Interviewer: The target is a GGDEF domain-containing protein from Photobacterium damselae: MKQILSLLRFEELAYIDPLTKAKNRNAVSDWVRQVVEHSKDMAQPFSVIYIDIDFFKKINDKYGHGRGDEVLAQFANLLRKNIDKTDMLVRWGGEEFVVFCPSTSLGVVAEKAELLREAIAQYQWGNEFSVTCSLGVAQLENEEFNRLMERADEALYKAKERGRNRVEIAWD

The starting binder is a nanobody: QVQLVESGGGLVQVGGSLRLSCVVSGSIGSFYIMGWYRQAPGKRREMVADIRSRGRADYAGSVKGRFTISRDNAKKTSYLQMNNVKPEDTGVYYCRLYQRGGYWGQGTQVTVSS

Predicted structure:
Amino acid sequence: MKQILSLLRFEELAYIDPLTKAKNRNAVSDWVRQVVEHSKDMAQPFSVIYIDIDFFKKINDKYGHGRGDEVLAQFANLLRKNIDKTDMLVRWGGEEFVVFCPSTSLGVVAEKAELLREAIAQYQWGNEFSVTCSLGVAQLENEEFNRLMERADEALYKAKERGRNRVEIAWD
Amino acid sequence: QVQLVESGGGLVQVGGSLRLSCVVSGSIGSFYIMGWYRQAPGKRREMVADIRSRGRADYAGSVKGRFTISRDNAKKTSYLQMNNVKPEDTGVYYCRLYQRGGYWGQGTQVTVSS
Repeated sequence: MKQILSLLRFEELAYIDPLTKAKNRNAVSDWVRQVVEHSKDMAQPFSVIYIDIDFFKKINDKYGHGRGDEVLAQFANLLRKNIDKTDMLVRWGGEEFVVFCPSTSLGVVAEKAELLREAIAQYQWGNEFSVTCSLGVAQLENEEFNRLMERADEALYKAKERGRNRVEIAWD
Repeated sequence: QVQLVESGGGLVQVGGSLRLSCVVSGSIGSFYIMGWYRQAPGKRREMVADIRSRGRADYAGSVKGRFTISRDNAKKTSYLQMNNVKPEDTGVYYCRLYQRGGYWGQGTQVTVSS
């Protein structure tokens, strides 16, 4: 019993971010490749949402890394509550998250992203500060996975450039 | 302000056909997605089809091969051609436009009778 629990905890640390309970980037490659290949085989849409917390460095600088960690954890919890069971939430970097959305067209993923943006922006973070995020969305075309991610990242960059707290779409 | 006006809903017999239209009024940019969603009583609103400005269409599996979405960009109009309709196609059909945020029409009832 103790050895089994220790092994399960060790596997959890290898694939789960302990702070946010999102999947870590290491967990992504096999799952996403299988889902992407299935989506291509079944002619089903597949989309991604690339997400970055606005001004996260300022939160850390003003309130300390302890408060920043609390924001990361609650941010991930809000994302998890507002995506479908079939979606995969991944902490991609320090303040970057990705949601992989099988069976999801560009219009649907754009709507999902807007719901996530609203949920983050409208949450009661505290009397003296608020948190928003910027989001870039893309739907898989006849392209490799890495190009899909680049297109979503380019849309995310445009969201930041155009004022943050917004969704941008990787158009055709 | 942007408004979406649906038309074409009504009663249709199983196996029959119906064509829905959605006209966009107001100022919109060059790139936007038009779509159709539906909601049956007691169920969540679901995507039926959407179509991008340059014509790529995506369909829910339950309607693929039976429904066709199209758009006329000059008229700012989308169409949903519903062929070989089934009882499970009954519901309120909502036009959707997404650009920087989303807009919904008020919906049009489609009822499939046997």

Where do they meet?

Designer: The site includes the target's helical Leu106, Gly107, Val108 and Glu111, strand residues Gln139 and Ile169, and loop residues Ser105, Glu141, Trp171 and Asp172. Numbering is sequential along each chain, with no antibody scheme. All structures and effects here are computed predictions, and no binding has been measured.

Interviewer: Take R52S. The binder's Arg52, in CDR2, lies against target Leu106 and forms a salt bridge with Glu141. Would this variant bind less well than the parent sequence?

Designer: Yes, the prediction is far worse, with no reliable docking. Serine probably lacks both the reach to cover Leu106 and the charge to pair with Glu141.

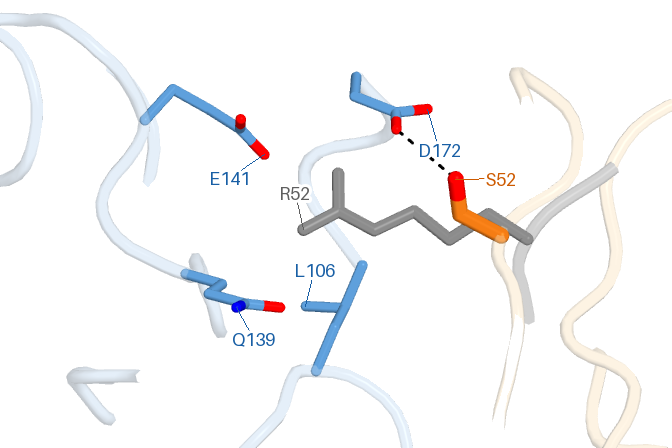
R52S near target Leu106, Gln139, Glu141 and Asp172, with the old side chain gray, the new one orange and target residues blue. Throughout, dashed lines are the polar contacts of just the one model drawn; the description keeps to bonds found in a majority of the models.

Interviewer: Does R52W, at the same arginine, make the binder stickier?

Designer: No, it is predicted to be much less sticky, and its placement is uncertain. Tryptophan is large but rigid and uncharged, which suggests that bulk cannot replace the salt bridge.

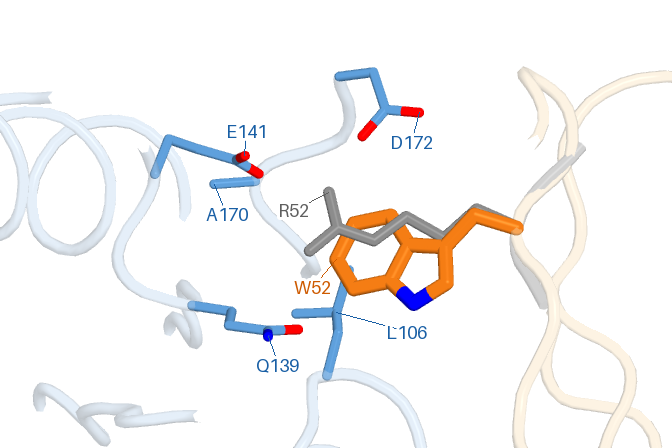
R52W overlaid on the parent's pose, near target Leu106, Gln139, Glu141 and Asp172.

Interviewer: The binder's Ile33, in CDR1, touches target Leu106, Gly107 and Trp171. Tell me whether I33L gains or loses affinity.

Designer: It loses a great deal of predicted affinity, and no convincing complex emerges. Leucine has the same size but branches farther from the backbone, so this patch may demand a particular shape.

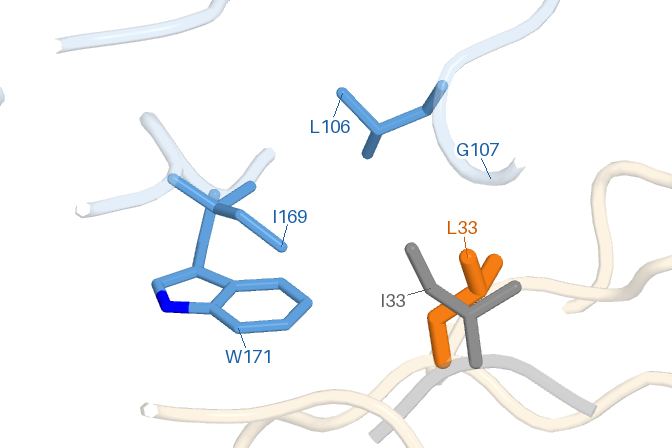
I33L near target Leu106, Gly107, Ile169 and Trp171.

Interviewer: Would I33A, shortening that side chain, bind less well than the parent sequence?

Designer: Yes, far less well in the model, with no dependable pose. A lone methyl group probably leaves a gap between the target's Leu106 and Trp171.

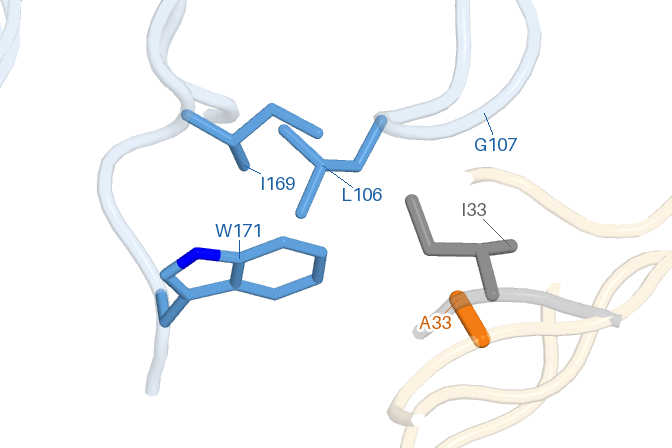
I33A overlaid on the parent's pose, near target Leu106, Gly107, Ile169 and Trp171.

Interviewer: The binder's Asp58, in CDR2, rests on target Ser105 and hydrogen-bonds to Gln139. Does D58I make it stickier?

Designer: No, it is expected to be much less sticky, and its position is unresolved. Isoleucine's side chain cannot hydrogen-bond, so it presumably suits these polar neighbours poorly.

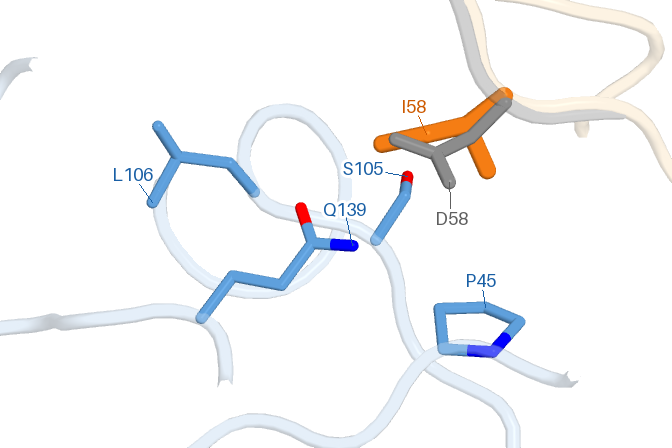
D58I overlaid on the parent's pose, near target Pro45, Ser105, Leu106 and Gln139.

Interviewer: The binder's Arg54, also in CDR2, only grazes target Asp172. Does R54K gain or lose affinity?

Designer: It gains predicted affinity and becomes the parent sequence. Lysine settles against Asp172, perhaps because its slimmer tip fits more easily in this setting while keeping the positive charge.

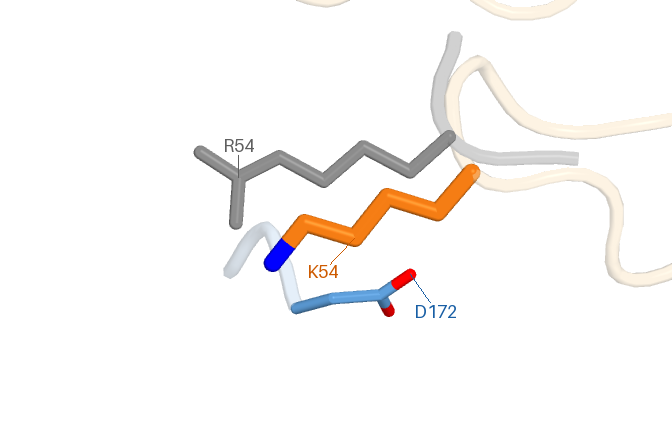
R54K beside target Asp172.

Interviewer: With Lys54 in place, binder Ile33 still touches target Leu106, Gly107 and Trp171. Would I33A now bind less well than the parent sequence?

Designer: Yes, the prediction is again far worse, without a trustworthy pose. The CDR2 change apparently cannot compensate for the lost nonpolar packing.

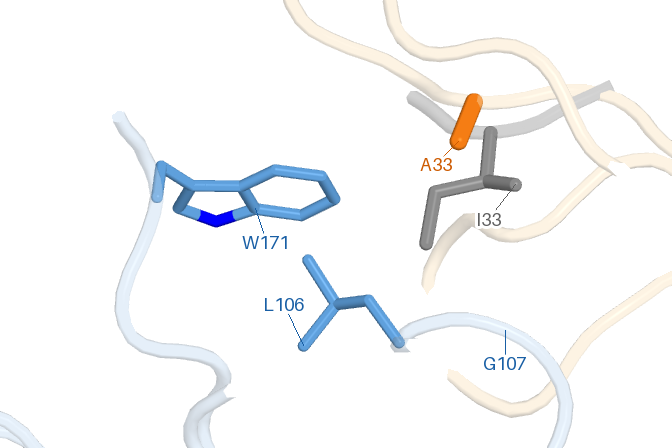
I33A overlaid on the Lys54 parent's pose, near target Leu106, Gly107 and Trp171.

Interviewer: In CDR3, the binder's Tyr98 lies against target Ala110 and Ile169. Does Y98L make it stickier?

Designer: No, it is modelled as about equally sticky, so the tyrosine stays. Leucine touches target Gly107 instead, possibly trading one small packing surface for another.

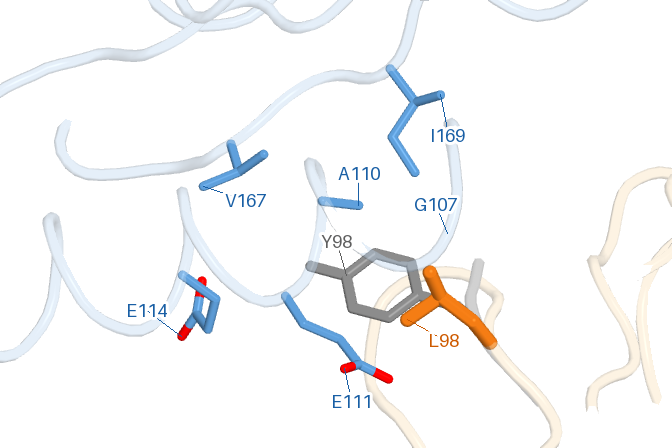
Y98L near target Gly107, Ala110, Glu111 and Ile169.

Interviewer: The binder's Asp50, in CDR2, hydrogen-bonds to target Ser105. Tell me whether D50N gains or loses affinity.

Designer: It loses predicted affinity heavily, and the docking becomes unreliable. Asparagine keeps the size but drops the charge and replaces an acceptor oxygen with a donor group. The site may need the carboxylate itself.

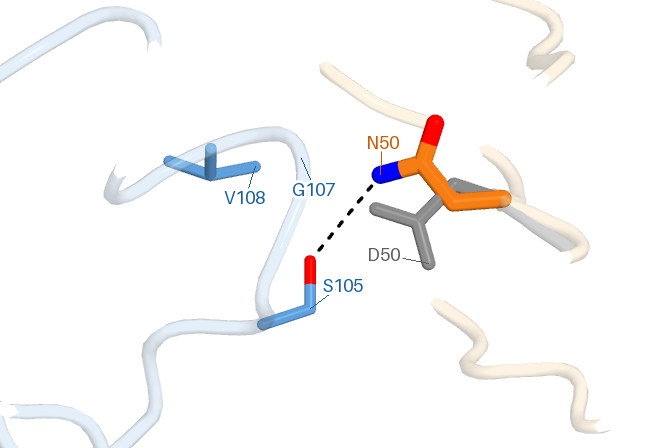
D50N near target Ser105, Gly107 and Val108.

Interviewer: The binder's Phe31, in CDR1, sits against target Trp171. Would F31R bind less well than the parent sequence?

Designer: No, it is predicted to bind better, and Arg31 joins Lys54 in the parent sequence. Arginine also lies against Trp171. A positive group can interact favorably with an aromatic ring, which may explain the gain.

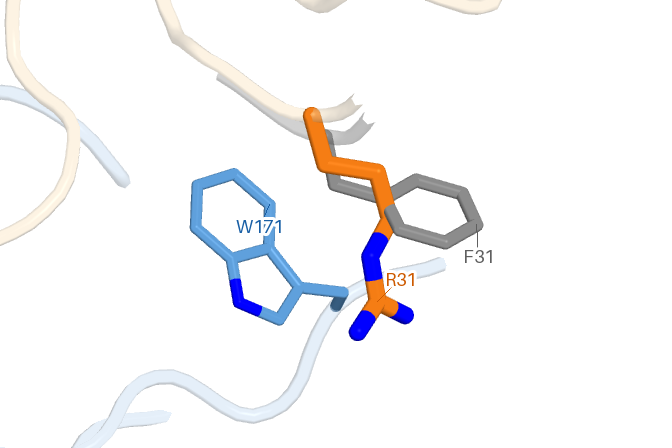
F31R beside target Trp171.

Interviewer: Does I33Y make this binder stickier? It replaces the isoleucine touching target Leu106, Gly107 and Trp171.

Designer: No, it is computed to be far less sticky, with no well-defined placement. The ring probably crowds the patch. Smaller, larger and differently branched residues all fare badly, pointing to a close fit for isoleucine.

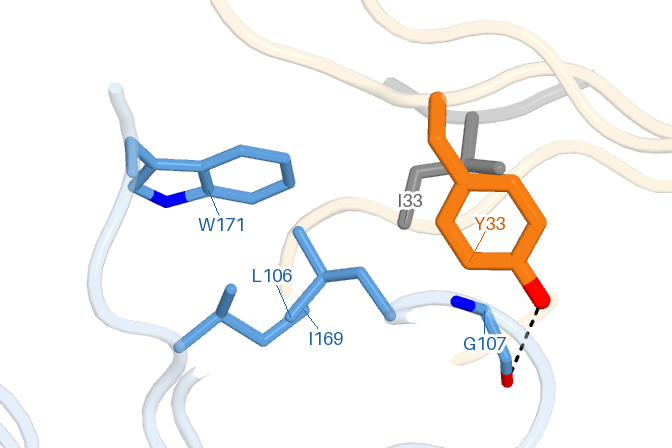
I33Y near target Leu106, Gly107, Ile169 and Trp171.

Interviewer: The binder's Arg56, in CDR2, forms a salt bridge with target Glu141 and hydrogen-bonds to the backbone of Leu140. Does R56L gain or lose affinity?

Designer: The predicted loss is large. Leucine makes no lasting contact, and a hydrogen bond from binder Arg52 to target Gln139 disappears too. The two arginines may work as one polar network.

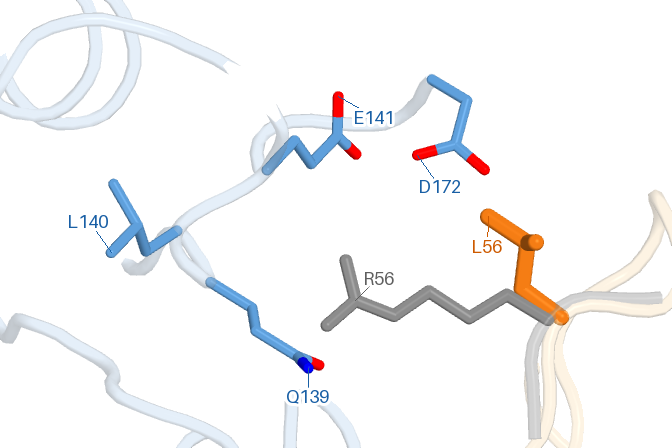
R56L near target Gln139, Leu140, Glu141 and Asp172.

Interviewer: Y98F removes the hydroxyl from the binder tyrosine that touches target Ala110 and Ile169. Would it bind less well than the parent sequence?

Designer: Yes, less well by prediction. Phenylalanine touches the same two residues, so the contacts don't explain the drop. Nor is a hydroxyl clearly required, since leucine is tolerated without one.

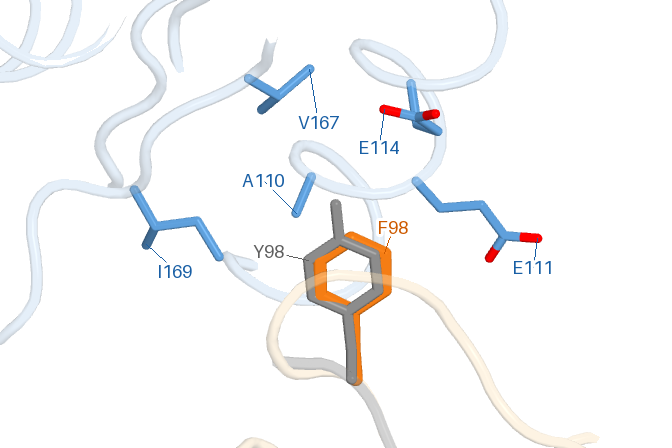
Y98F near target Ala110, Glu111, Glu114 and Ile169.

Interviewer: Binder Arg52 now touches target Leu106, hydrogen-bonds to Gln139 and forms salt bridges with Glu141 and Asp172. Does R52N make the binder stickier?

Designer: No, much less sticky in the model. Asparagine holds no consistent contact with the target. Like serine and tryptophan, it lacks the long, positively charged side chain that this acidic spot seems to need.

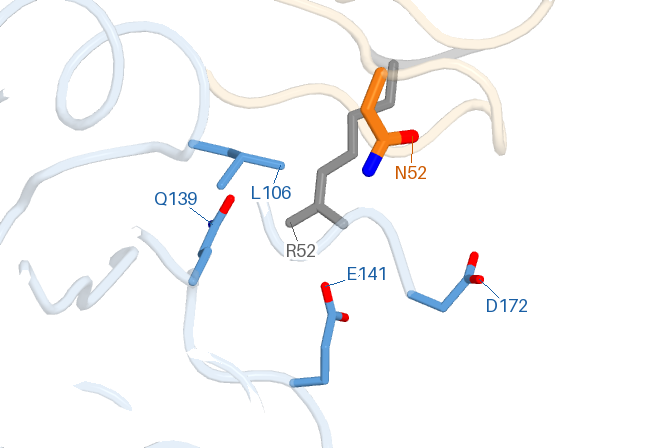
R52N near target Leu106, Gln139, Glu141 and Asp172.

Interviewer: The binder's Arg100, in CDR3, sits close to another positive charge, target Arg166. Tell me whether R100A gains or loses affinity.

Designer: Neither; predicted affinity is about unchanged, and the parent sequence keeps Arg100. Alanine removes the like-charge pairing but forms no stable contact. Any repulsion there is probably weak.

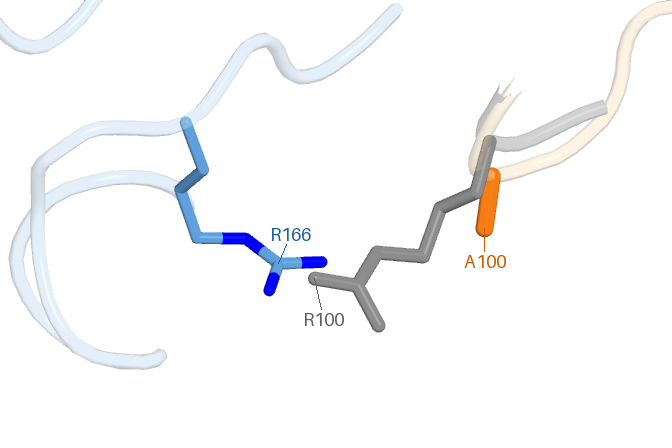
R100A near target Arg166.

Interviewer: With Arg31 present, binder Tyr98 still touches target Ala110 and Ile169. Would Y98L now bind less well than the parent sequence?

Designer: No, it is predicted to bind better, and Leu98 is carried forward. This time leucine rests on Ile169, a natural nonpolar partner. Binder Arg100 is also no longer close to target Arg166, though R100A suggests that matters little. The earlier Y98L variant differs only at position 31, so that residue may influence how leucine settles.

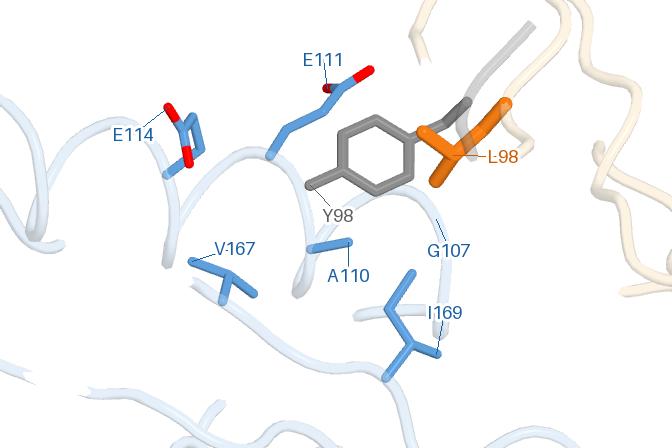
Y98L in the Arg31 background, near target Gly107, Ala110, Glu111 and Ile169.

Interviewer: Does D50Q make the binder stickier? It replaces the aspartate that hydrogen-bonds to target Ser105.

Designer: No, it is expected to be far less sticky. Glutamine keeps that bond, packs against Ser105 and adds a hydrogen bond to the target's Gly107 backbone. But binder Arg52 loses its hydrogen bond to Gln139 and its salt bridge with Asp172, while binder Lys54 trades its hydrogen bond to the Asp172 backbone for a salt bridge. As with asparagine, losing the carboxylate may unsettle CDR2, outweighing any local gains.

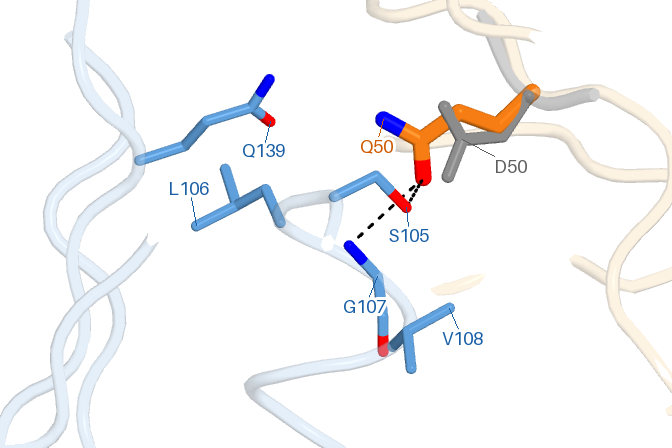
D50Q near target Ser105, Leu106, Gly107, Val108 and Gln139.

Interviewer: Binder Lys54 lies against target Asp172 and hydrogen-bonds to its backbone. Does K54R gain or lose affinity?

Designer: Neither; the prediction is about the same, so lysine stays. Arginine lacks the hydrogen bond but now rests against Asp172, which it only grazed in the starting design. Lysine's earlier advantage therefore seems to depend on the surrounding sequence.

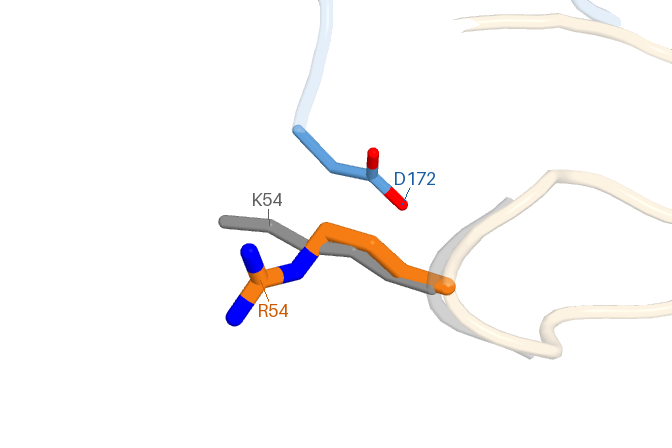
K54R beside target Asp172.

Interviewer: Which design comes out best overall?

Designer: The one combining F31R, R54K and Y98L. It has a confidently modelled interface and is predicted to bind far better than the start. Its sequence is: QVQLVESGGGLVQVGGSLRLSCVVSGSIGSRYIMGWYRQAPGKRREMVADIRSKGRADYAGSVKGRFTISRDNAKKTSYLQMNNVKPEDTGVYYCRLLQRGGYWGQGTQVTVSS

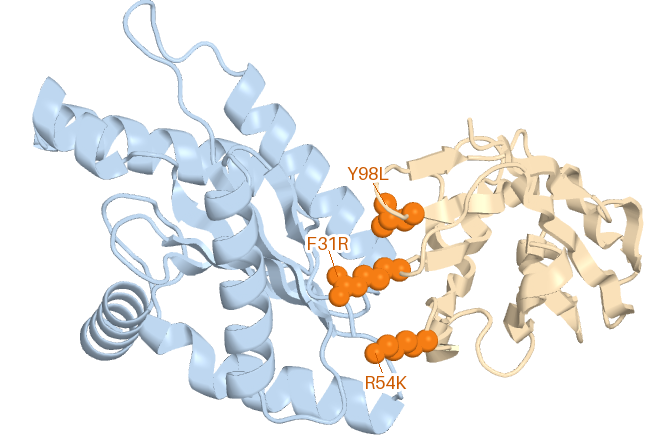
The whole final complex, with the target pale blue, the binder pale orange and side chains that differ from the start as orange spheres.

Interviewer: What does this target want from a binder?

Designer: The predictions favor a close nonpolar fit beside a charged network. Binder position 33 needs isoleucine against target Leu106 and Trp171. Positions 52 and 56 need arginines reaching target Glu141, and positions 50 and 58 need aspartates bonding to target Ser105 and Gln139 respectively.

Other binder positions allow more choice. The model favors arginine at 31 against target Trp171, leucine at 98 against Ile169 once Arg31 is present, and lysine or arginine at 54 beside Asp172. Binder Tyr37 and Arg96 engage target Glu111, Met47 touches Val108, and Lys64 bonds to the Ala43 backbone, but no variant tests their importance.

The predictions argue against reshaping the binder's Ile33, removing the charge at 50, 52, 56 or 58, or placing phenylalanine at 98. Even a conservative change, or one that adds contacts, can lower predicted affinity at this site.